# Reshaping a nanobody against phytoene dehydrogenase

A glutamate on a loop of the target, phytoene dehydrogenase from Eubacteriales, is ringed by side chains from the starting nanobody's third binding loop, CDR3. Beside it lie a short strand and a glutamate-rich helix. All structures and binding effects described here come from computation, with nothing measured at the bench.

The target sequence: MTTDNGPCVIVTFHTTAEAMATEKICRKNEIEGRLISVPRNLSADCGIAWKGPKKTRKRLEEALETNRIEFDGVYEMVF

The starting nanobody: QVQLVESGGGLVQAGGSLRLSCAASGRTDSTRGMGWFRQAPGKEREFVAAINLLRDTTYYADSVKGRFTISRDNAKNTVYLQMNSLKPEDTAVYYCAAKFSSLNLDIPRRYKYWGQGTQVTVSS

Here is the predicted structure of the unmutated complex.
Amino acid sequence: MTTDNGPCVIVTFHTTAEAMATEKICRKNEIEGRLISVPRNLSADCGIAWKGPKKTRKRLEEALETNRIEFDGVYEMVF
Amino acid sequence: QVQLVESGGGLVQAGGSLRLSCAASGRTDSTRGMGWFRQAPGKEREFVAAINLLRDTTYYADSVKGRFTISRDNAKNTVYLQMNSLKPEDTAVYYCAAKFSSLNLDIPRRYKYWGQGTQVTVSS
Repeated sequence: MTTDNGPCVIVTFHTTAEAMATEKICRKNEIEGRLISVPRNLSADCGIAWKGPKKTRKRLEEALETNRIEFDGVYEMVF
Repeated sequence: QVQLVESGGGLVQAGGSLRLSCAASGRTDSTRGMGWFRQAPGKEREFVAAINLLRDTTYYADSVKGRFTISRDNAKNTVYLQMNSLKPEDTAVYYCAAKFSSLNLDIPRRYKYWGQGTQVTVSS
């Protein structure tokens, strides 16, 4: 797996459905990122997380809220 | 990690008022929902009030509407619950909670961080 080690935002989810919905709305709204396995230093109910550039965090959070997609956590890190 | 510490609980006569405070520390810049829940002995934890930190909107359980007010200070690290016209049925341990998402603010299982609770006792 190729990992970008620059600053990023990671979103964790309660369910796979939340993760899939996030990917769908991000692609529709051209929000950069992809689904990944949850990083080992994070705890989440779902083993799939969203990873995108740190600069997209605000757009991402607003898109999730507007589309009523619940999530578990949001983390900024180098990953 | 977000740590939450409640204060302001106590004993008060029916009809009185109390103001609860919830001081948040740690990674507070990522939280988008904060709320108050309460649990009376032998009962499940129930929703009291919450604030959507993304839109600054507030939500209340029907049993407290018009009597309780949730607010936050401009520093964004403290949330308050002003409780007026208190009734004996408001007697409970009050918990502050925080979550990353601004959705489903009335569902306790969706909250990631919880305080230790503060006792509120309303005498007849």

Numbering runs sequentially along each chain, without an antibody scheme. The glutamate is the target's Glu70. Each design mutates the nanobody and is compared with the parent sequence, meaning the best one so far.

## S101L and R110Q

Are S101L and R110Q deleterious to binding? Yes, severely so in the prediction. In the parent's CDR3, Ser101 hydrogen-bonds to the target's Glu70, while Arg110 bonds to its His14 and forms a salt bridge with its Glu18. Leucine's side chain cannot hydrogen-bond, and glutamine has no charge. The variant cannot be placed reliably on the target.

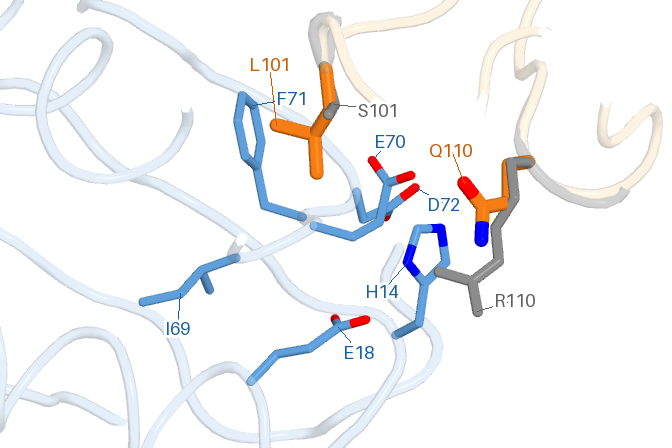
S101L and R110Q laid onto the parent's pose, with old side chains gray, new ones orange and target residues, including His14, Glu18 and Glu70, blue. In every panel, a dashed line is a polar contact in that particular model; only those that persist from model to model count as bonds in the text.

## R55T and R110Q

Do R55T and R110Q disrupt association with the target? No, predicted association is essentially unaffected, and the parent stays. Thr55 in CDR2 gives up the salt bridge to the target's Glu65. Gln110 loses the one to Glu18 but still touches His14 and Glu70. Since R110Q is tolerated here, S101L is the likelier cause of the previous loss.

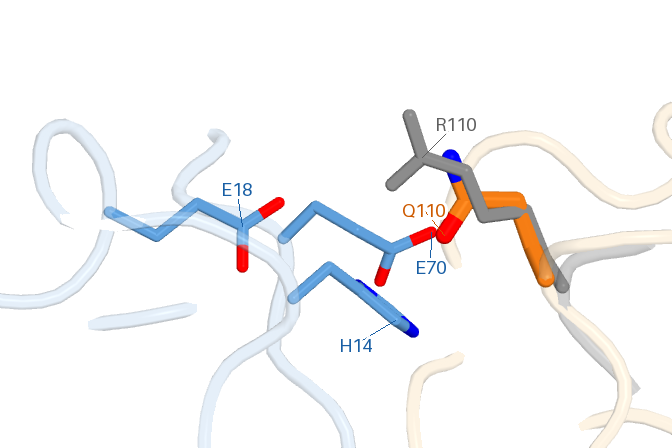
R110Q with the target's His14, Glu18 and Glu70.

## L54V and L103D

If L54V and L103D were made, would binding suffer? Yes, it is predicted to suffer badly, and no dependable pose emerges. The parent's Leu54 in CDR2 only grazes the target's Glu65, whereas Leu103 in CDR3 rests on its Arg68, Ile69 and Glu70. Aspartate plausibly trades that nonpolar contact for repulsion from nearby glutamates.

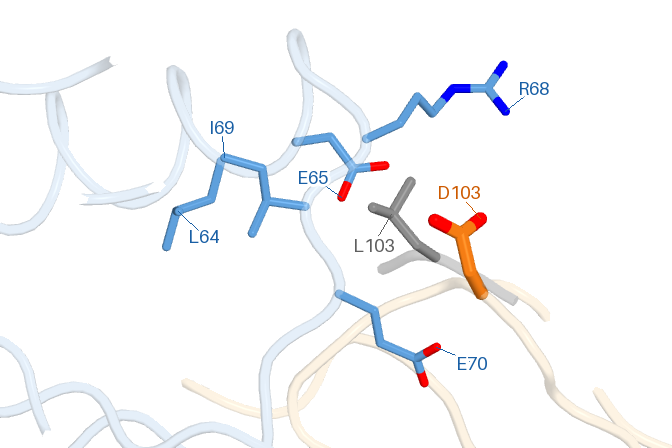
L103D with the target's Glu65, Arg68, Ile69 and Glu70.

## L54R, S102T and L103E

Would the L54R, S102T and L103E variant be a stronger or weaker candidate? Weaker, the prediction suggests, and its placement is uncertain. Leu54 and Ser102 have little contact to lose, each brushing the target's Glu65. Suspicion again falls on an acid replacing Leu103, although the mutations are not separated.

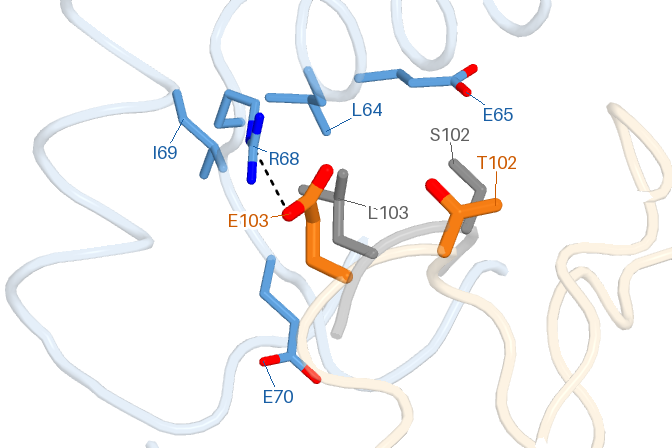
L103E and S102T with the target's Glu65, Arg68, Ile69 and Glu70.

## D29E and F100L

Would the D29E and F100L variant bind less well than the parent? Yes, it is expected to, and no convincing pose is found. Asp29 in CDR1 has no lasting target contact, but Phe100 in CDR3 lies against Gly73 and Tyr75 on the target's strand. Branched leucine may fit this surface less well than a flat ring.

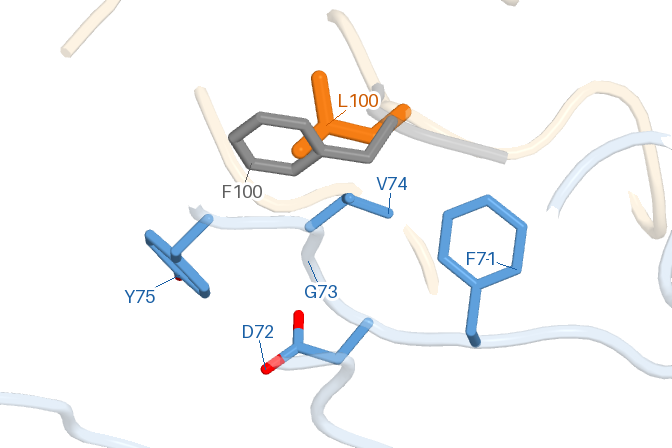
F100L with the target's strand around Gly73, Val74 and Tyr75.

## F100M and L103V

Suppose F100M and L103V were present: would the nanobody be a poorer binder? No, it is predicted to be far better, and this design becomes the parent. Flexible Met100 keeps the contacts with the target's Gly73 and Tyr75 and adds Val74. The smaller Val103 still meets the target's Arg68 and Glu70, exchanging Ile69 for Glu65.

The nanobody's Arg32, Leu54 and Arg55 also gain contacts with the helix, at Glu61, Glu62 and Thr66 respectively. Together the mutations may let the loops sit more snugly.

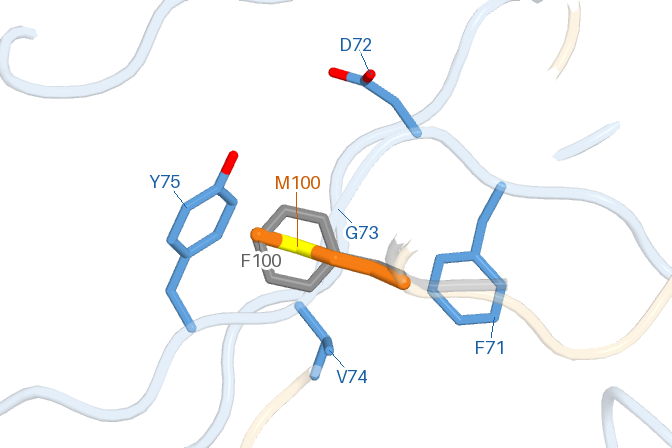
F100M with the target's Gly73, Val74 and Tyr75.

## S30D, L54F and S101N

Are S30D, L54F and S101N deleterious? Yes, strongly, according to the prediction. Asp30 in CDR1 turns a hydrogen bond to the target's Arg57 into a salt bridge, and Asn101 keeps the bond to Glu70 while adding one to Phe71's backbone. However, Phe54 loses the target's Glu61, and Arg55 loses Thr66. A bulky ring may unsettle CDR2 enough to outweigh the new bonds.

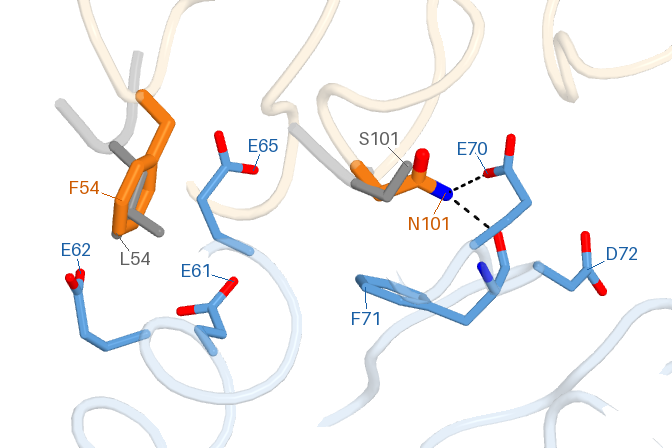
S101N and L54F with the target's Glu61, Glu62, Glu65, Glu70 and Phe71.

## S30R and K99R

Do S30R and K99R disrupt association? Yes, modelled association weakens. Arg30 pairs with the target's Glu76 but brings positive charge near Arg57, serine's former partner. Arg99 in CDR3 preserves lysine's salt bridge to the target's Glu70 and bonds to Phe71's backbone. Repulsion and lost helix contacts at Glu61, Glu62 and Thr66 may explain the decline.

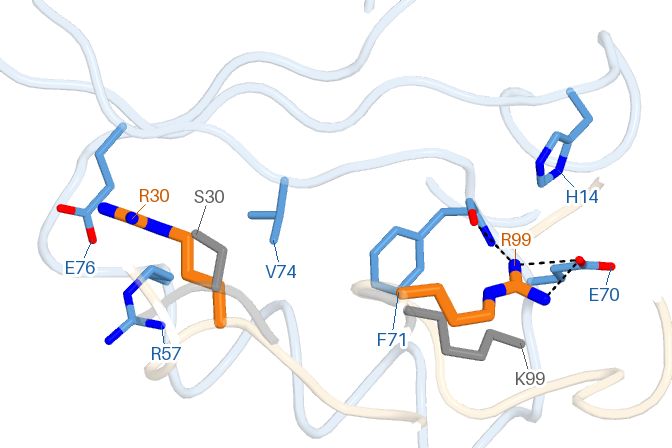
S30R and K99R with the target's Arg57, Glu70, Phe71 and Glu76.

## S30A, L54F and N104Y

If S30A, L54F and N104Y were made, would binding suffer? Yes, the predicted loss is large. Ala30 cannot hydrogen-bond to the target's Arg57, and Phe54 loses touch with its Glu65. Tyr104 in CDR3 merely leans on the target's Glu70, where asparagine makes a hydrogen bond. Any of these losses could contribute.

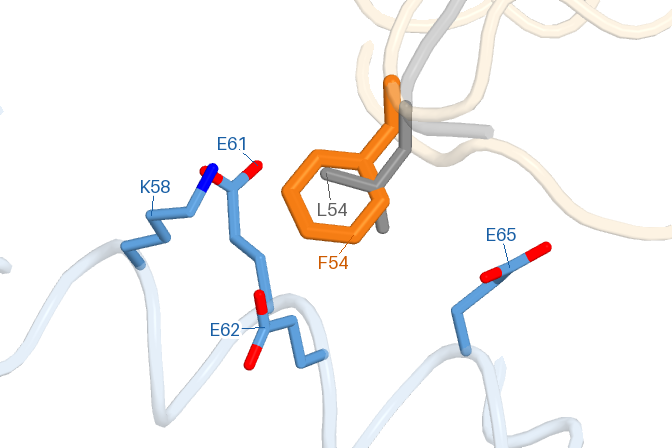
L54F with the target's Lys58, Glu61, Glu62 and Glu65.

## S30I and R55L

Would the S30I and R55L variant be a stronger or weaker candidate? Much weaker, as computed. Ile30 only skims the target's Arg57, and Leu55 abandons arginine's salt bridge to Glu65 and hydrogen bond to Thr66. Removing Arg55 is tolerated in the starting sequence, so it may matter more now that it engages the helix more fully.

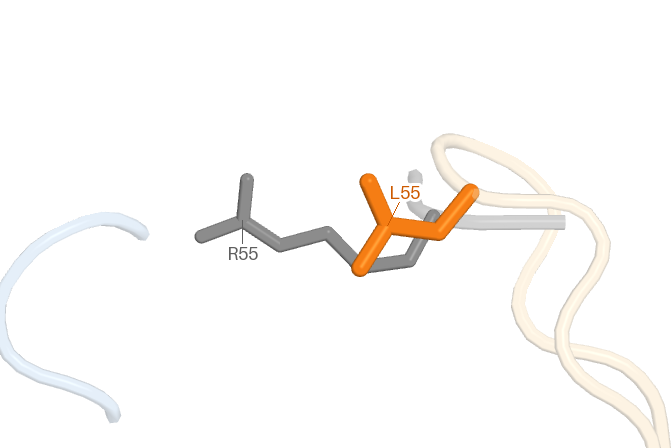
R55L, with the parent laid onto the new pose and no target residue near enough to draw.

## R32K, R110F and K112L

Would the R32K, R110F and K112L variant bind less well than the parent? Yes, predicted binding falls. Phe110 keeps contact with the target's Glu70 and adds His14. But Lys32 in CDR1 loses arginine's salt bridge to the target's Glu61, and Leu112 in CDR3 loses lysine's to Asp72. Those broken charge pairs are the likely cost.

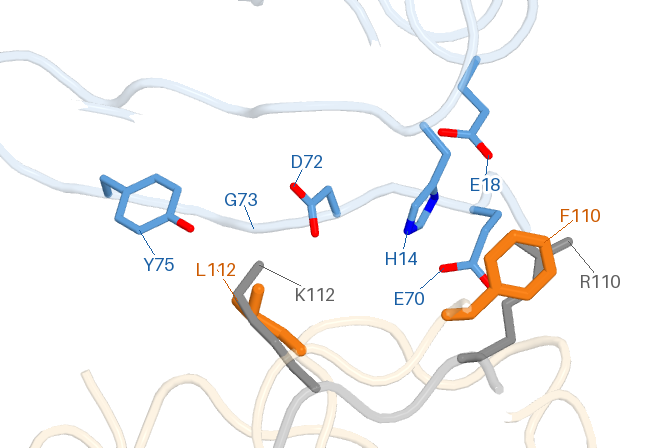
R110F and K112L with the target's His14, Glu70, Asp72 and Tyr75.

## S30P, M100H and R110I

Suppose S30P, M100H and R110I were present: would this be a poorer binder? No, a better one by prediction, and it becomes the parent. His100 lies on the target's Gly73 and Tyr75 and hydrogen-bonds to Val74's backbone, something methionine does not do. Ile110 touches the target's Glu70 as arginine does. Pro30 gives up the bond to the target's Arg57, but neighboring Asp29 gains a salt bridge there, perhaps because proline reshapes CDR1. No single mutation can be credited.

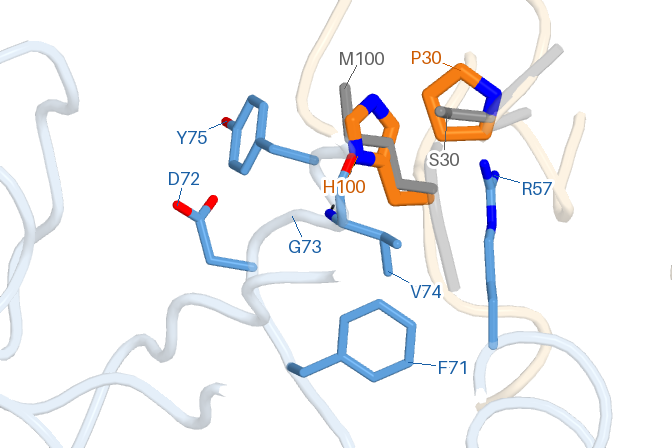
M100H and S30P with the target's Arg57, Gly73, Val74 and Tyr75.

## R55K and K112P

Are R55K and K112P deleterious? Yes, the computed penalty is heavy. Lys55 keeps the salt bridge to the target's Glu65 but not arginine's additional one to Glu62. Pro112 forfeits the pairing with the target's Asp72 and may also distort CDR3.

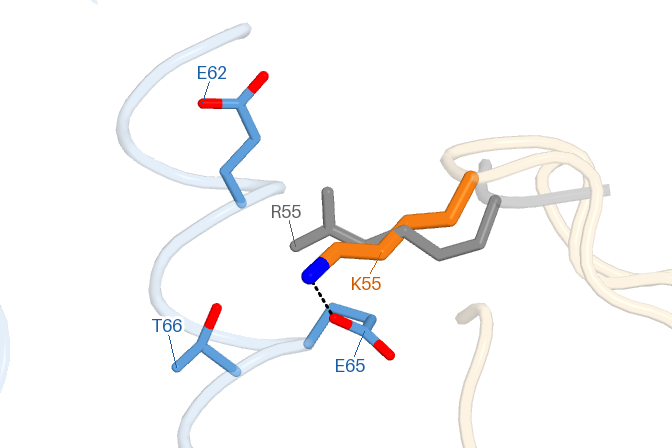
R55K with the target's Glu62, Glu65 and Thr66.

## R27N and T31I

Do R27N and T31I disrupt association? No, predicted association improves, and both mutations pass into the new parent. Neither CDR1 position holds a consistent target contact before or after, so the contacts do not explain the gain. An effect on loop shape is possible.

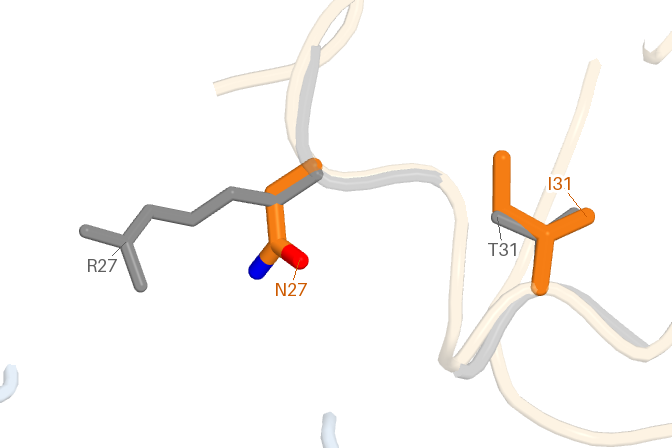
R27N and T31I, with no target residue within drawing range.

## D29E and R55K

If D29E and R55K were made, would binding suffer? Yes, sharply in the model. Glu29 retains the salt bridge to the target's Arg57 and reaches Val74. Lys55 still pairs with the target's Glu65 but loses arginine's packing there and its bond to Thr66, while Asn52 and Leu54 also shed helix contacts. Arginine's broad, flat tip seems to offer more than charge.

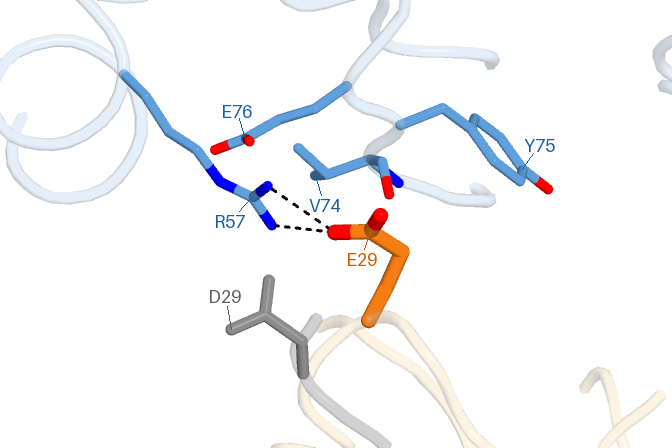
D29E with the target's Arg57, Val74, Tyr75 and Glu76.

## N52G, S101G and V103T

Would the N52G, S101G and V103T variant be a stronger or weaker candidate? Far weaker, it seems from the prediction. The glycines remove hydrogen bonds from Asn52 in CDR2 to the target's Glu65 and from Ser101 to its Glu70, and may loosen both loops. Polar Thr103 bonds to Glu70 but loses valine's contact with Glu65.

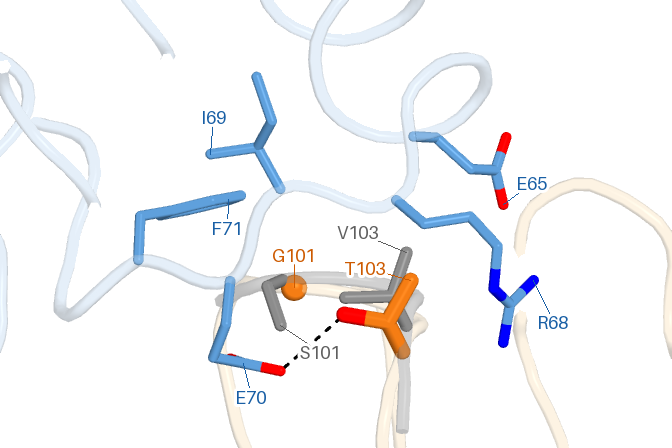
V103T and S101G with the target's Glu65, Arg68, Glu70 and Phe71.

## D29G and L54M

Would the D29G and L54M variant bind less well than the parent? No, it is expected to bind about as well, and the parent is retained. Met54 covers the target's Glu62 and Glu65 as leucine does. Gly29 drops the salt bridge to the target's Arg57 but also removes a negative charge near its Glu76, and these effects may offset each other.

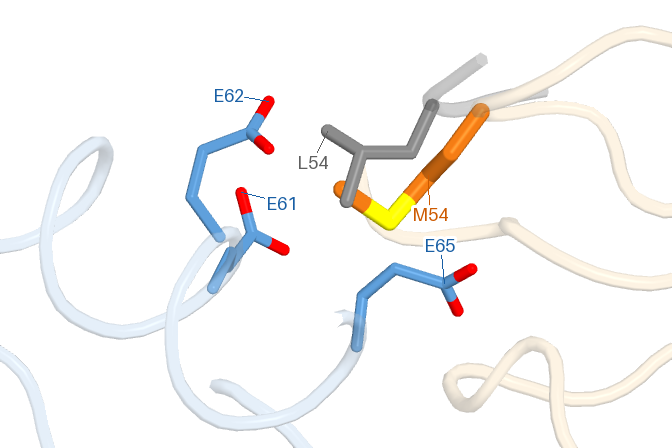
L54M with the target's Glu61, Glu62 and Glu65.

## N52S and N104G

Suppose N52S and N104G were present: would this be a poorer binder? Yes, a much poorer one is predicted, with no trustworthy pose. The parent's Asn52 and Asn104 hydrogen-bond to the target's Glu65 and Glu70, respectively. Serine may be too short to substitute, and glycine has no side chain to offer.

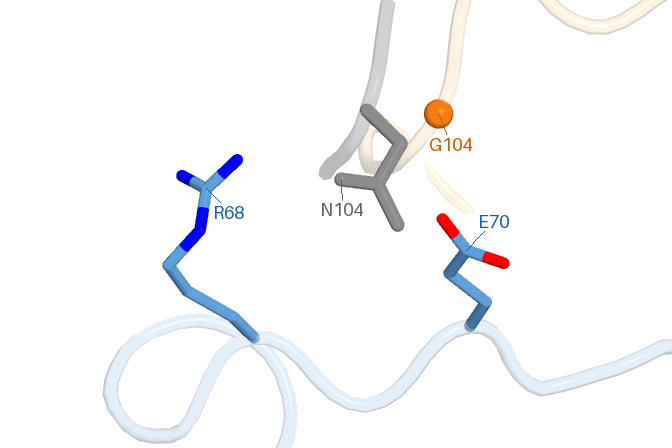
N104G with the target's Arg68 and Glu70.

## What the target wants from a binder

The best design carries R27N, S30P, T31I, F100H, L103V and R110I. Its interface is confidently modelled, and its predicted binding is far better than that of the start.

Its sequence: QVQLVESGGGLVQAGGSLRLSCAASGNTDPIRGMGWFRQAPGKEREFVAAINLLRDTTYYADSVKGRFTISRDNAKNTVYLQMNSLKPEDTAVYYCAAKHSSVNLDIPRIYKYWGQGTQVTVSS

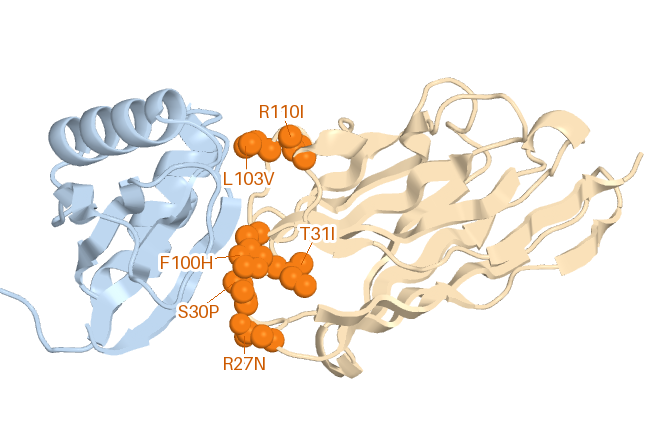
The final complex, with the target pale blue, the nanobody pale orange and side chains that differ from the start as orange spheres.

Because mutations arrive in groups, preferences at individual positions remain inferences. The predictions favor surrounding the target's Glu70 with a positive charge, Lys99, and compact hydrogen-bond donors, Ser101 and Asn104. Beside them, a small nonpolar Val103 suits the surface around the target's Arg68, and binder position 110 needs no charge. Along the target's strand, they favor histidine or methionine at binder position 100, with Lys112 paired to the target's Asp72.

On the helix, they favor the nanobody's Arg32 against Glu61, Asn52 against Glu65, and Arg55 against Glu65 and Thr66, with leucine or methionine at position 54. Bonds from CDR1 to the target's Arg57 appear more negotiable.

The predictions argue against acids at binder position 103, phenylalanine at 54, lysine in place of Arg55, removing the charge at 112, and stripping the hydrogen-bonding side chains from 52, 101 or 104.